The starting design was an antibody Fv modeled against an HMA domain-containing protein from Mycoplasmatota. All structures and outcomes here were computed rather than measured, so every effect on binding is a prediction.

Target sequence: MSTVYLRCKGIYPAGCVTAIEHVLYRQGITHFEYDVANKHAKVVFDENIVTVDQMLKKIREIGYDAEVAGLDEKDEW

Starting design: VH: EVQLVESGGGLVKPGGSLRLSCAASGFTYPFYLESWVRQTPEKRLEWVATINHRGQLIYFPDSVQGRFTISRDNAKNSLYLQMNSLRAEDTAVYYCARDEFVDYRLAMASWGQGTTVTVSS VL: DIVMTQTPLSLSVTPGQPASISCKSSQSLLYNKRFNRLNWYLQKPGQSPQLLIYLASNRASGVPDRFSGSGSGTDFTLKISRVEAEDVGVYYCLQTFTSPRTFGGGTKVEIK

Backbone model:
């Protein structure tokens, strides 16, 4: 399991965060959590099911743009 | 398709409070935004508040910031707008609306029928 | 805030004739050089608003093809190729690019 942090680019995040949560779960991610304070989405996923590049490509296809805000060392609760 | 029904409108004096409710039913994806949009007597539309399905992302315009609170009860599939310190300019028909997925893109496609709030001495 | 300006304020149309409504934004609504974050709504008399067009040019489900949206950046147009009696009401544009979401002032369409 890996963790990536995604941030919506150039748009107010409400619609972007909601749309990417929907799309990423359809791509087979394990967990999605938005961190309001840090303004990024934490995404937990299996690299054998979906890659970060596939996530970003699909997000662009549905009309949003996101960037990697950081990769975590799997230091989670 | 989701159906939205507002309630709780009425006549209130300036400085008073009202709580609006919006009950949702029908099929929808578990990921959505819900908003309150009001229509003034002059027929202008004004966005008033937004909340996401998790109750985590909450947004208001400056005109109501600090006076209005938005919340959800997910068990009841209901949306609420608590309006405090009401002013004459808050007089409007209040709609609840939901951003639905149209071809994987969100658009405010589902609207209730509205509930009327009148703020008058 | 993004200011949305609609023209005309009202429009009186002979049945079967075309109609055109303009919506201009105070800044570009073009997101990611690809998507114009502009929707169109019709509010028929006595009804709540209904979505006609999303992302500037896409018709919502069930909307007749006589409705079309066009434009990019700051200038947008809704066209009705042949106005019918059921098209009467107030048309609004809405930008969804920034918070706060803002509507145009509306265009009332009537049959004369």

Numbering runs sequentially along each chain. Antibody residues carry a VH or VL label, and unlabeled residues belong to the target.

VH sat along the target helix running from Gly15 to Arg26. VH Tyr29, VH Phe31 and VH Phe101 gathered around His22, while VH His53 and VH Arg54 made polar contacts with Glu21. VL covered the loops around Ile11 and Tyr64. Each round altered the best design so far, called the parent.

Round 1 made the substitution VH Y59W in CDR-H2, where the tyrosine rested against Tyr12 and Ala14. For this variant, predicted affinity declined, and the parent stayed. The tryptophan kept Ala14 but lost Tyr12, and VH Leu33 came away from Thr18. The larger ring may have fitted less well against this loop in the starting pose.

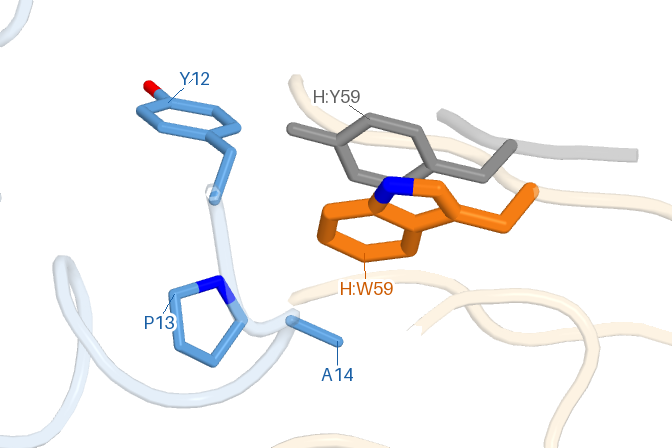
VH Y59W beside Tyr12, Pro13 and Ala14, with the old side chain gray, the new one orange and target residues blue. Here and below, any dashes link polar atoms that lie close in one sampled model; some don't hold up in repeat predictions, and the text doesn't count them.

Round 2 combined VH R54T, VH L106P and VL Y31G. The arginine had formed a salt bridge with Glu21, the leucine had touched Gly15 and Thr18, and the tyrosine had spanned both target loops, hydrogen bonding to the backbones of Lys9 and Asp65. For this trio, modeled binding was lower, and it was dropped. Threonine and glycine made no lasting contact, and proline only grazed Gly15 and Tyr64. A charge pair and two packing surfaces went at once, so the blame could not be divided.

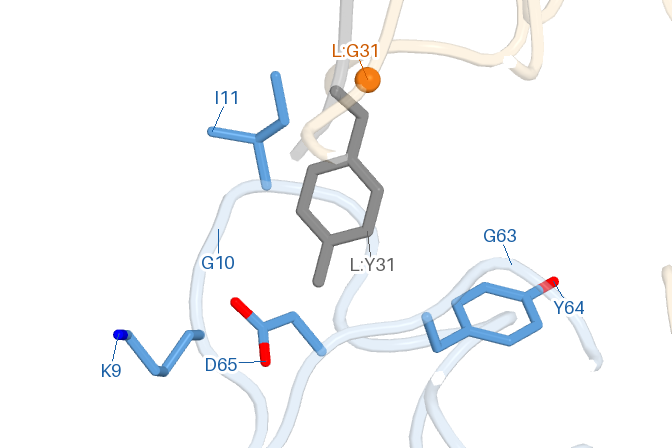
VL Y31G with Lys9 to Ile11 and Gly63 to Asp65.

Round 3 tried VH Y104D in CDR-H3, where the tyrosine lay against Arg26 and hydrogen bonded to it. Carrying the aspartate, the binder was predicted to attach more firmly, and it became the parent. VH Asp104 formed a salt bridge with Arg26, hydrogen bonded to His22 and touched Ile62. VH Tyr29 also gained a hydrogen bond to His22. A compact negative group probably suited this basic patch well enough to outweigh the backbone hydrogen bonds that VL Tyr31 lost.

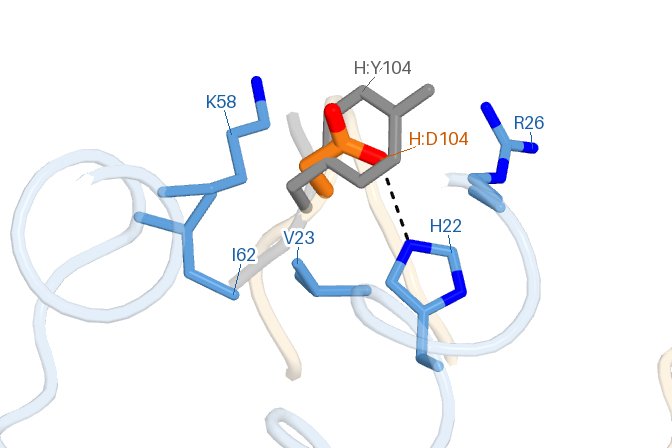
VH Y104D among His22, Val23, Arg26, Lys58 and Ile62.

Round 4 brought VH Y32L, VL N32L and VL F97V. The asparagine had leaned on Asp65, while the tyrosine only brushed Thr18 and the phenylalanine skimmed Tyr12 and Pro13. I'd call the set a predicted loser for binding, and it was discarded. VL Leu32 touched Tyr64 and Asp65, and the other two remained marginal. Putting a greasy side chain beside an aspartate may have been costly, though that change was never isolated.

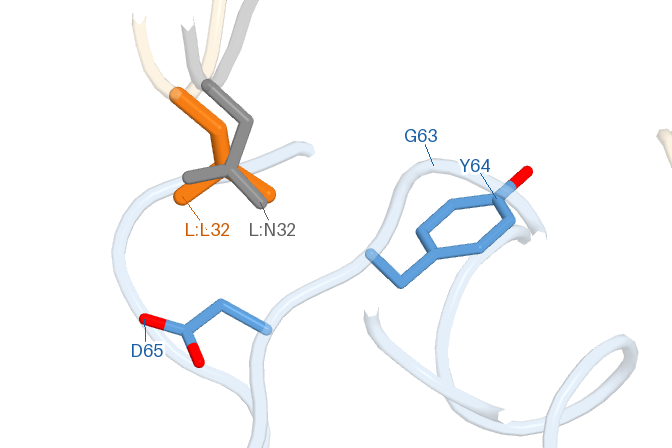
VL N32L next to Gly63, Tyr64 and Asp65.

Round 5 tested VL F97L alone, replacing the CDR-L3 ring at the fringe of Tyr12 and Pro13. For this variant, computed affinity held about steady, and the parent was retained. The leucine settled against Ile11, while VL Tyr31 and VL Arg37 let go of Pro13. Small gains and losses around the loop seemed to cancel.

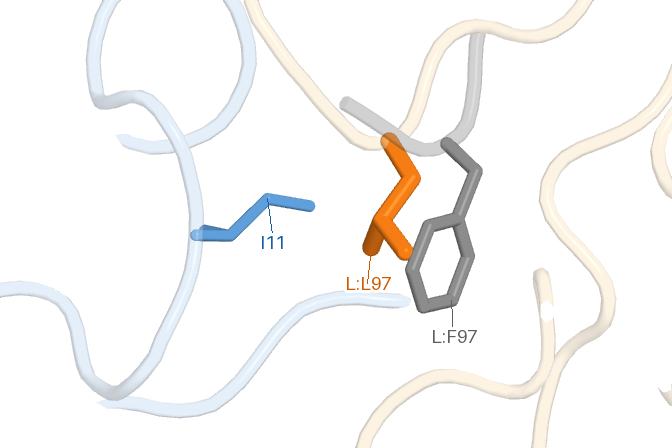
VL F97L beside Ile11.

Round 6 joined VH L33Q, VH F101Y and VL Y31V. The leucine had touched Ala14, the phenylalanine had covered Thr18, Ala19 and His22, and the tyrosine had lain across Pro13, Gly63 and Tyr64. For this combination, predicted binding was far lower, and it went no further. VH Gln33 and VH Tyr101 both hydrogen bonded to Thr18, but the new ring no longer covered Ala19, and VL Val31 reached only Tyr64. Polar groups must shed water to enter an interface, so the new bonds may have done little to repay the lost packing.

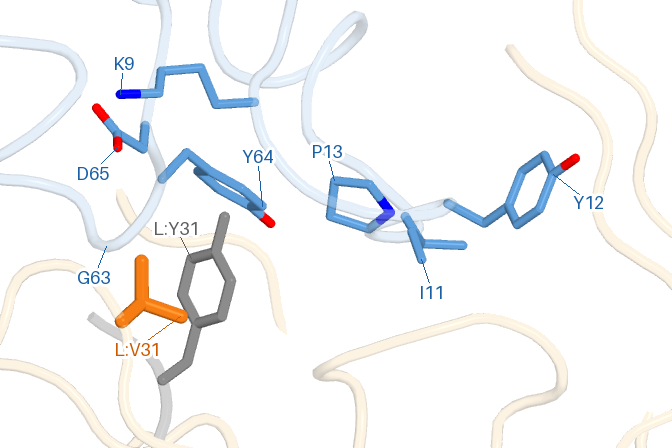
VL Y31V facing loop residues including Pro13, Gly63 and Tyr64.

Round 7 made VH Q56N, shortening a glutamine that touched Val36 and hydrogen bonded to the backbone of Tyr34. Carrying it, the binder was expected to attach about as firmly, so the parent stood. Asparagine kept Val36 and gave up the hydrogen bond, which suggested that the bond contributed little.

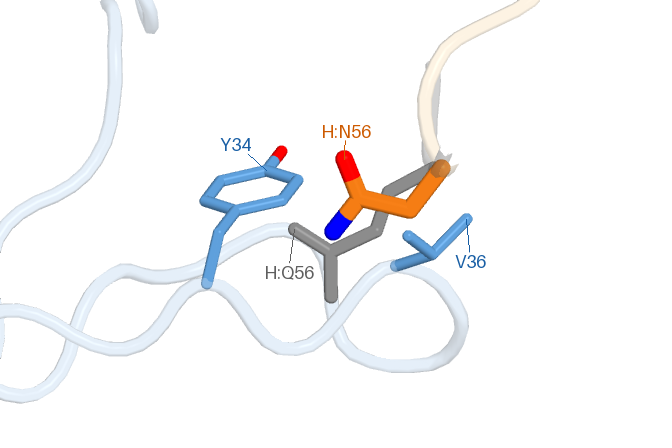
VH Q56N near Tyr34 and Val36.

Round 8 grouped VH Y32V, VH F101I and VL Y31R. All three replaced rings: the first just reached Thr18, the second lay on Thr18, Ala19 and His22, and the third bridged Pro13, Gly63 and Tyr64. I'd call this one a loser for modeled binding, and it was set aside. The valine remained peripheral, the isoleucine held only His22, and the arginine merely brushed Lys9 and Gly63. Losing the two well-seated rings was the likeliest cause.

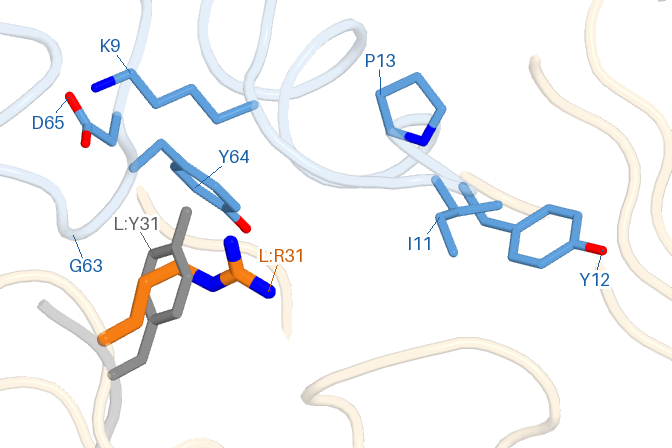
VL Y31R with nearby residues including Lys9, Pro13, Gly63 and Tyr64.

Round 9 introduced VH F101S by itself, at the CDR-H3 ring covering Thr18, Ala19 and His22. For the serine variant, predicted affinity declined sharply, and phenylalanine stayed. Serine touched and hydrogen bonded to His22 but reached neither Thr18 nor Ala19, and VH Tyr29 lost its own bond to His22. This face of the helix appeared to need broad nonpolar cover that a small hydroxyl could not supply.

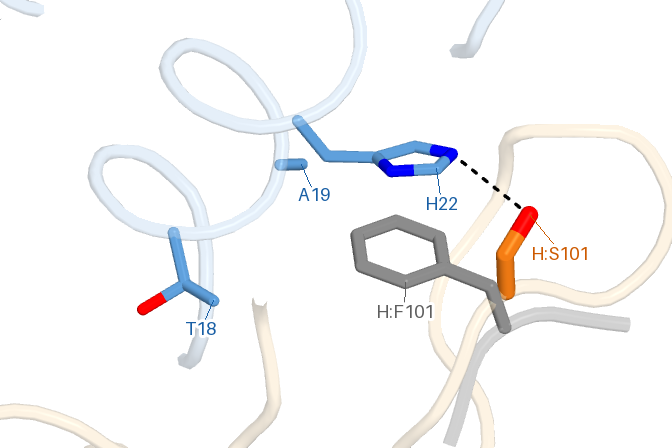
VH F101S against Thr18, Ala19 and His22.

Round 10 combined VH L33F, VH R54F and VH L57I. VH Leu33 had met Ala14, VH Arg54 had paired with Glu21, and VH Leu57 had rested on Val17 and Tyr34. For these substitutions, computed binding was far lower, and none was kept. The variant could not be placed reliably on the target, so there were no contacts to explain the result. Crowding near Ala14 and removal of the salt bridge were only plausible guesses.

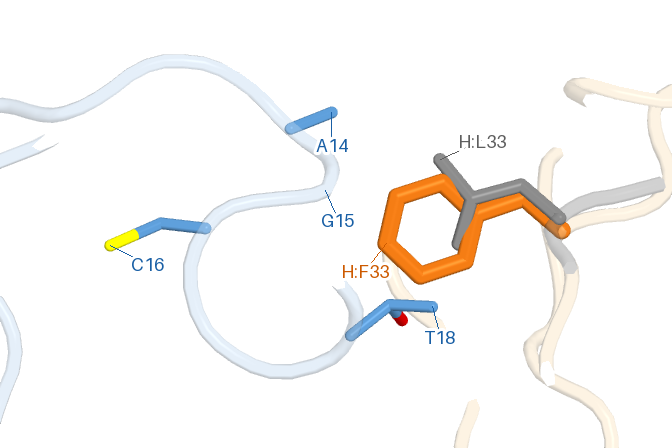
VH L33F, with the variant laid onto the earlier design's pose, near Ala14, Gly15, Cys16 and Thr18.

Round 11 made VL P100S in CDR-L3, at a proline with no persistent target contact. Carrying the serine, the binder was predicted to attach more firmly, and it became the parent, with VH Y104D still in place. The serine did not engage the target either, but VL Thr98 now met Ile11 and VL Ser99 met Ala14. Proline restricts the backbone, so replacing it may have let its neighbors settle against the target loop.

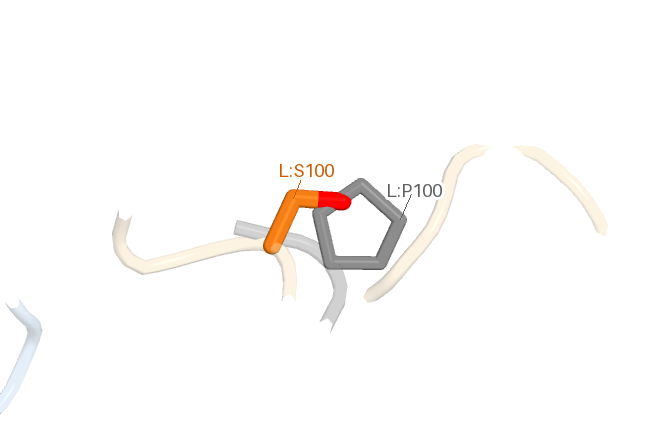
VL P100S, with no target residue close enough to be drawn.

Round 12 tried VH F101L, again at the ring over Thr18, Ala19 and His22. I'd call it a predicted loser for binding, and the parent was unchanged. Like isoleucine before it, leucine held only His22. Being hydrophobic was apparently not enough without the reach of a flat ring across the helix.

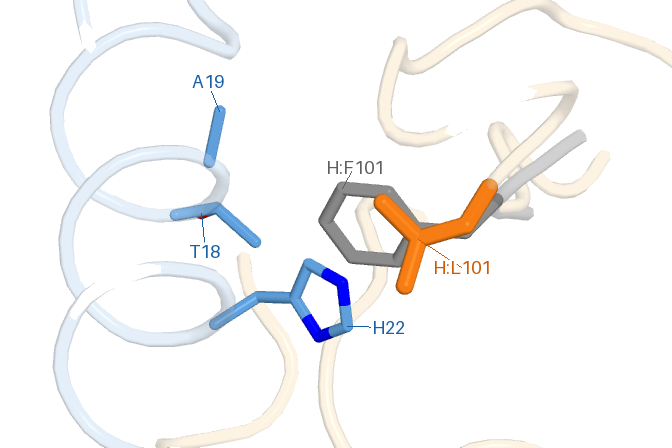
VH F101L against Thr18, Ala19 and His22.

Round 13 put together VH Q56N, VH Y59W and VL F35M. The glutamine had contacted Val36 and the Tyr34 backbone, the tyrosine by now touched only Ala14, and the phenylalanine lay on Gly63. For this variant, modeled affinity improved, and all three substitutions entered the parent. The new side chains kept Val36, Ala14 and Gly63, respectively. The gains were in CDR-L1, where VL Asn32 and VL Arg37 hydrogen bonded to Tyr64 and VL Arg34 reached Arg60.

A flexible methionine may have let that loop sit closer, but it was never tested alone. VH Y59W also had no Tyr12 contact left to lose, which might explain the contrast with round 1.

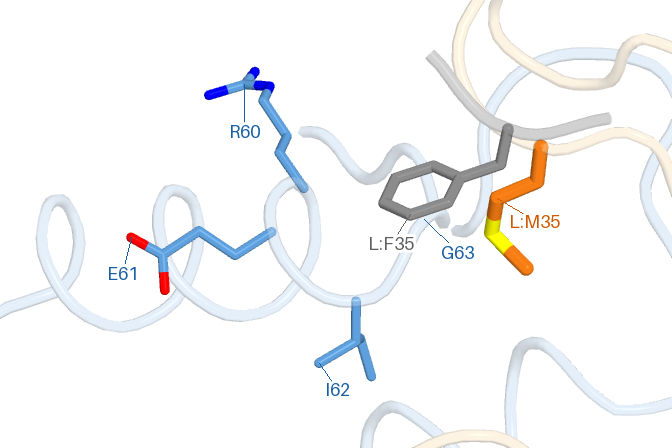
VL F35M beside Arg60, Glu61, Ile62 and Gly63.

Round 14 tested VH N52Y, at a CDR-H2 asparagine that scarcely reached Thr18. For this substitution, predicted binding was about steady, and it was not adopted. The tyrosine lay on Val17 and Thr18 and hydrogen bonded to Glu21, and its neighbors gained backbone bonds to Phe32 and Tyr34. However, VH Asp104 lost a salt bridge it had by then formed with Lys58, and VH Arg105 lost its bond to the Glu61 backbone. Gains in one loop seemed to be paid for in another.

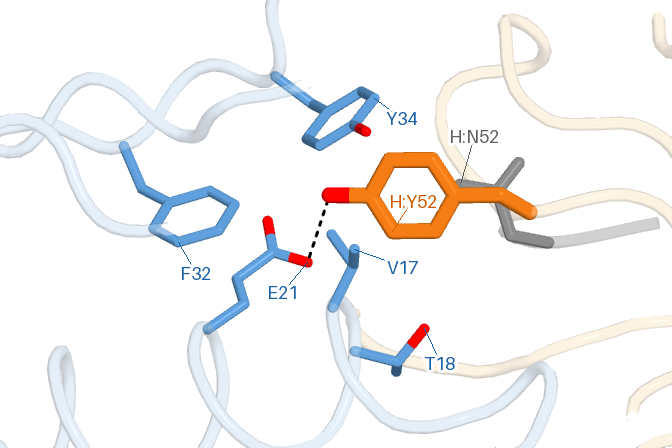
VH N52Y among Val17, Thr18, Glu21, Phe32 and Tyr34.

Round 15 made VH Y32F, removing the hydroxyl from a ring that only grazed Thr18. Carrying it, the binder was expected to attach with roughly equal firmness, and the parent stayed. Phenylalanine was just as peripheral, while VH His53 gained Thr18 and VH Arg105 lost Ile62. This hydroxyl probably mattered little.

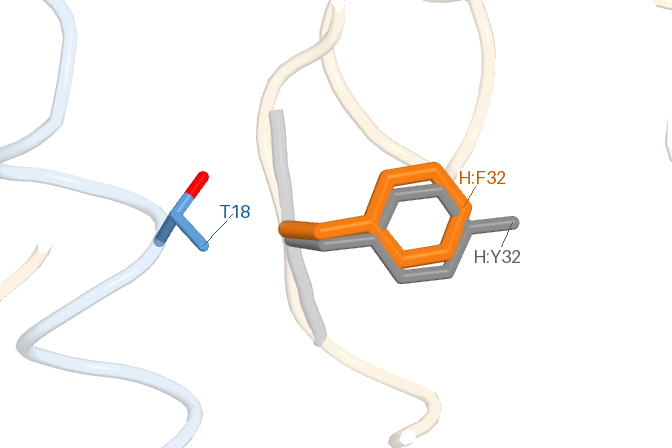
VH Y32F near Thr18.

Round 16 tried VH Y29I in CDR-H1, where the tyrosine both rested on His22 and hydrogen bonded to it. I'd call it a loser for computed binding, and it was dropped. Isoleucine still touched His22 but could not supply the hydrogen bond, and CDR-H3 loosened around Ile62. Nonpolar contact alone seemed insufficient here.

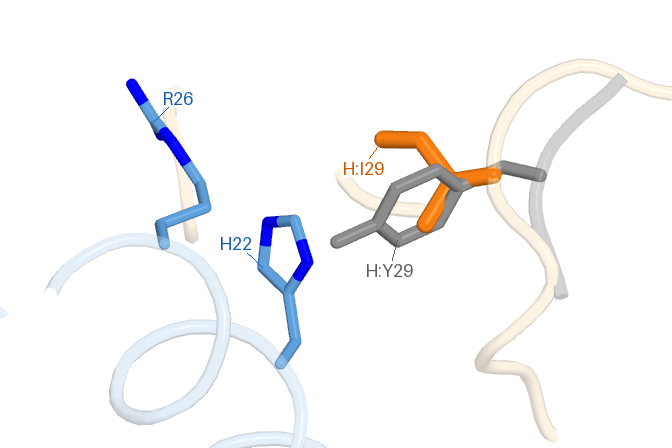
VH Y29I beside His22 and Arg26.

Round 17 introduced VL F97W, enlarging the ring that skimmed Tyr12 and Pro13. For this variant, predicted affinity held about steady, so phenylalanine remained. Tryptophan found Ile11, as leucine had, and CDR-L1 added contacts with Gly63. The position appeared to tolerate different hydrophobic shapes without rewarding them.

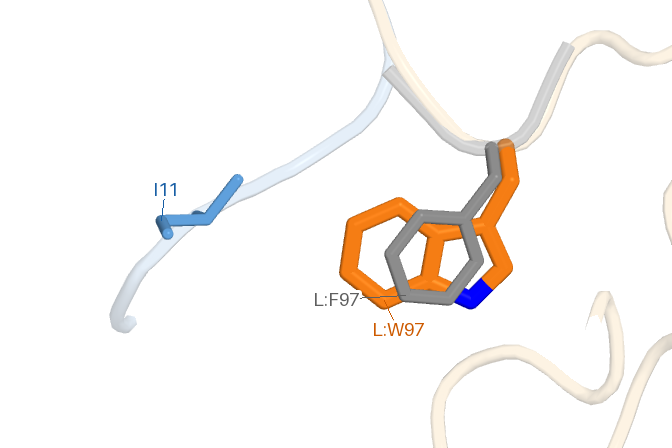
VL F97W beside Ile11.

Round 18 made VH Y29F, keeping the ring that lay on His22 while removing its hydrogen-bonding hydroxyl. For this substitution, modeled binding was far lower, and tyrosine was kept. Phenylalanine made no stable contact, and VH Phe31 came away from Glu21, His22 and Tyr25. Together with round 16, this suggested that the hydroxyl helped anchor CDR-H1, though it was unclear why isoleucine held its place better than phenylalanine.

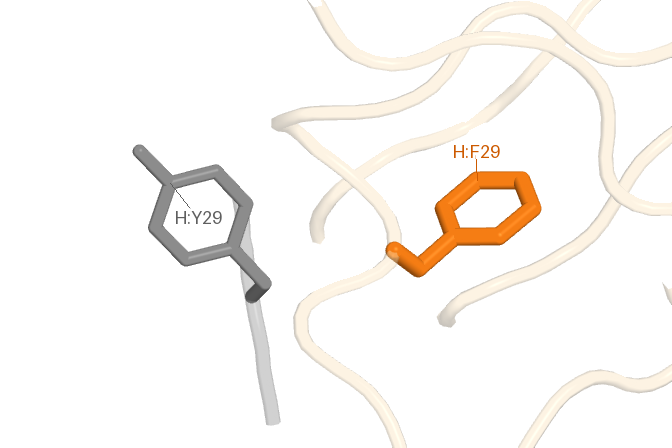
VH Y29F, with the old binder laid onto the new pose and no target residue close enough to be drawn.

The best design overall came from round 13 and was predicted to bind far better than the start, with a confidently modeled interface. It carried VH Q56N, VH Y59W, VH Y104D, VL F35M and VL P100S.

Final design: VH: EVQLVESGGGLVKPGGSLRLSCAASGFTYPFYLESWVRQTPEKRLEWVATINHRGNLIWFPDSVQGRFTISRDNAKNSLYLQMNSLRAEDTAVYYCARDEFVDDRLAMASWGQGTTVTVSS VL: DIVMTQTPLSLSVTPGQPASISCKSSQSLLYNKRMNRLNWYLQKPGQSPQLLIYLASNRASGVPDRFSGSGSGTDFTLKISRVEAEDVGVYYCLQTFTSSRTFGGGTKVEIK

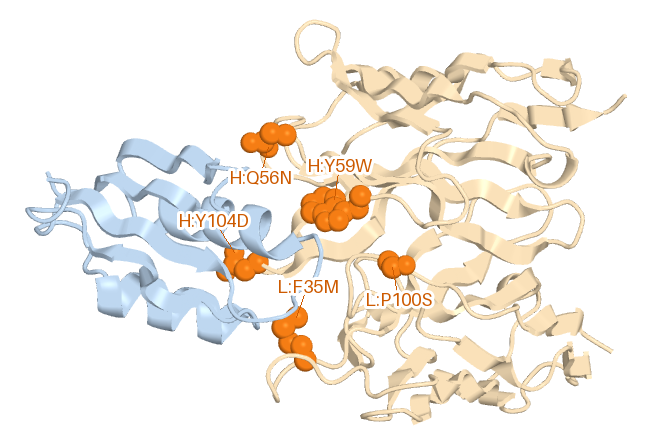
The whole final complex, with the target pale blue, the binder pale orange and side chains that differ from the start as orange spheres.

On the target helix, the predictions favored a phenylalanine at VH 101 to cover Thr18, Ala19 and His22, a tyrosine at VH 29 to hydrogen bond to His22, and an aspartate at VH 104 to pair with Arg26 and Lys58. On the target loops, they favored serine over proline at VL 100, and a closely seated CDR-L1, seen when methionine at VL 35 arrived with asparagine at VH 56 and tryptophan at VH 59. VL Tyr31 across the loops and VH Arg54 opposite Glu21 also looked worth keeping, although both were only replaced in combinations.

The models left some freedom at VH 32, VH 52, VH 56 and VL 97. They disfavored shrinking the ring at VH 101, removing the hydroxyl at VH 29, and trading broad packing on the helix for isolated hydrogen bonds.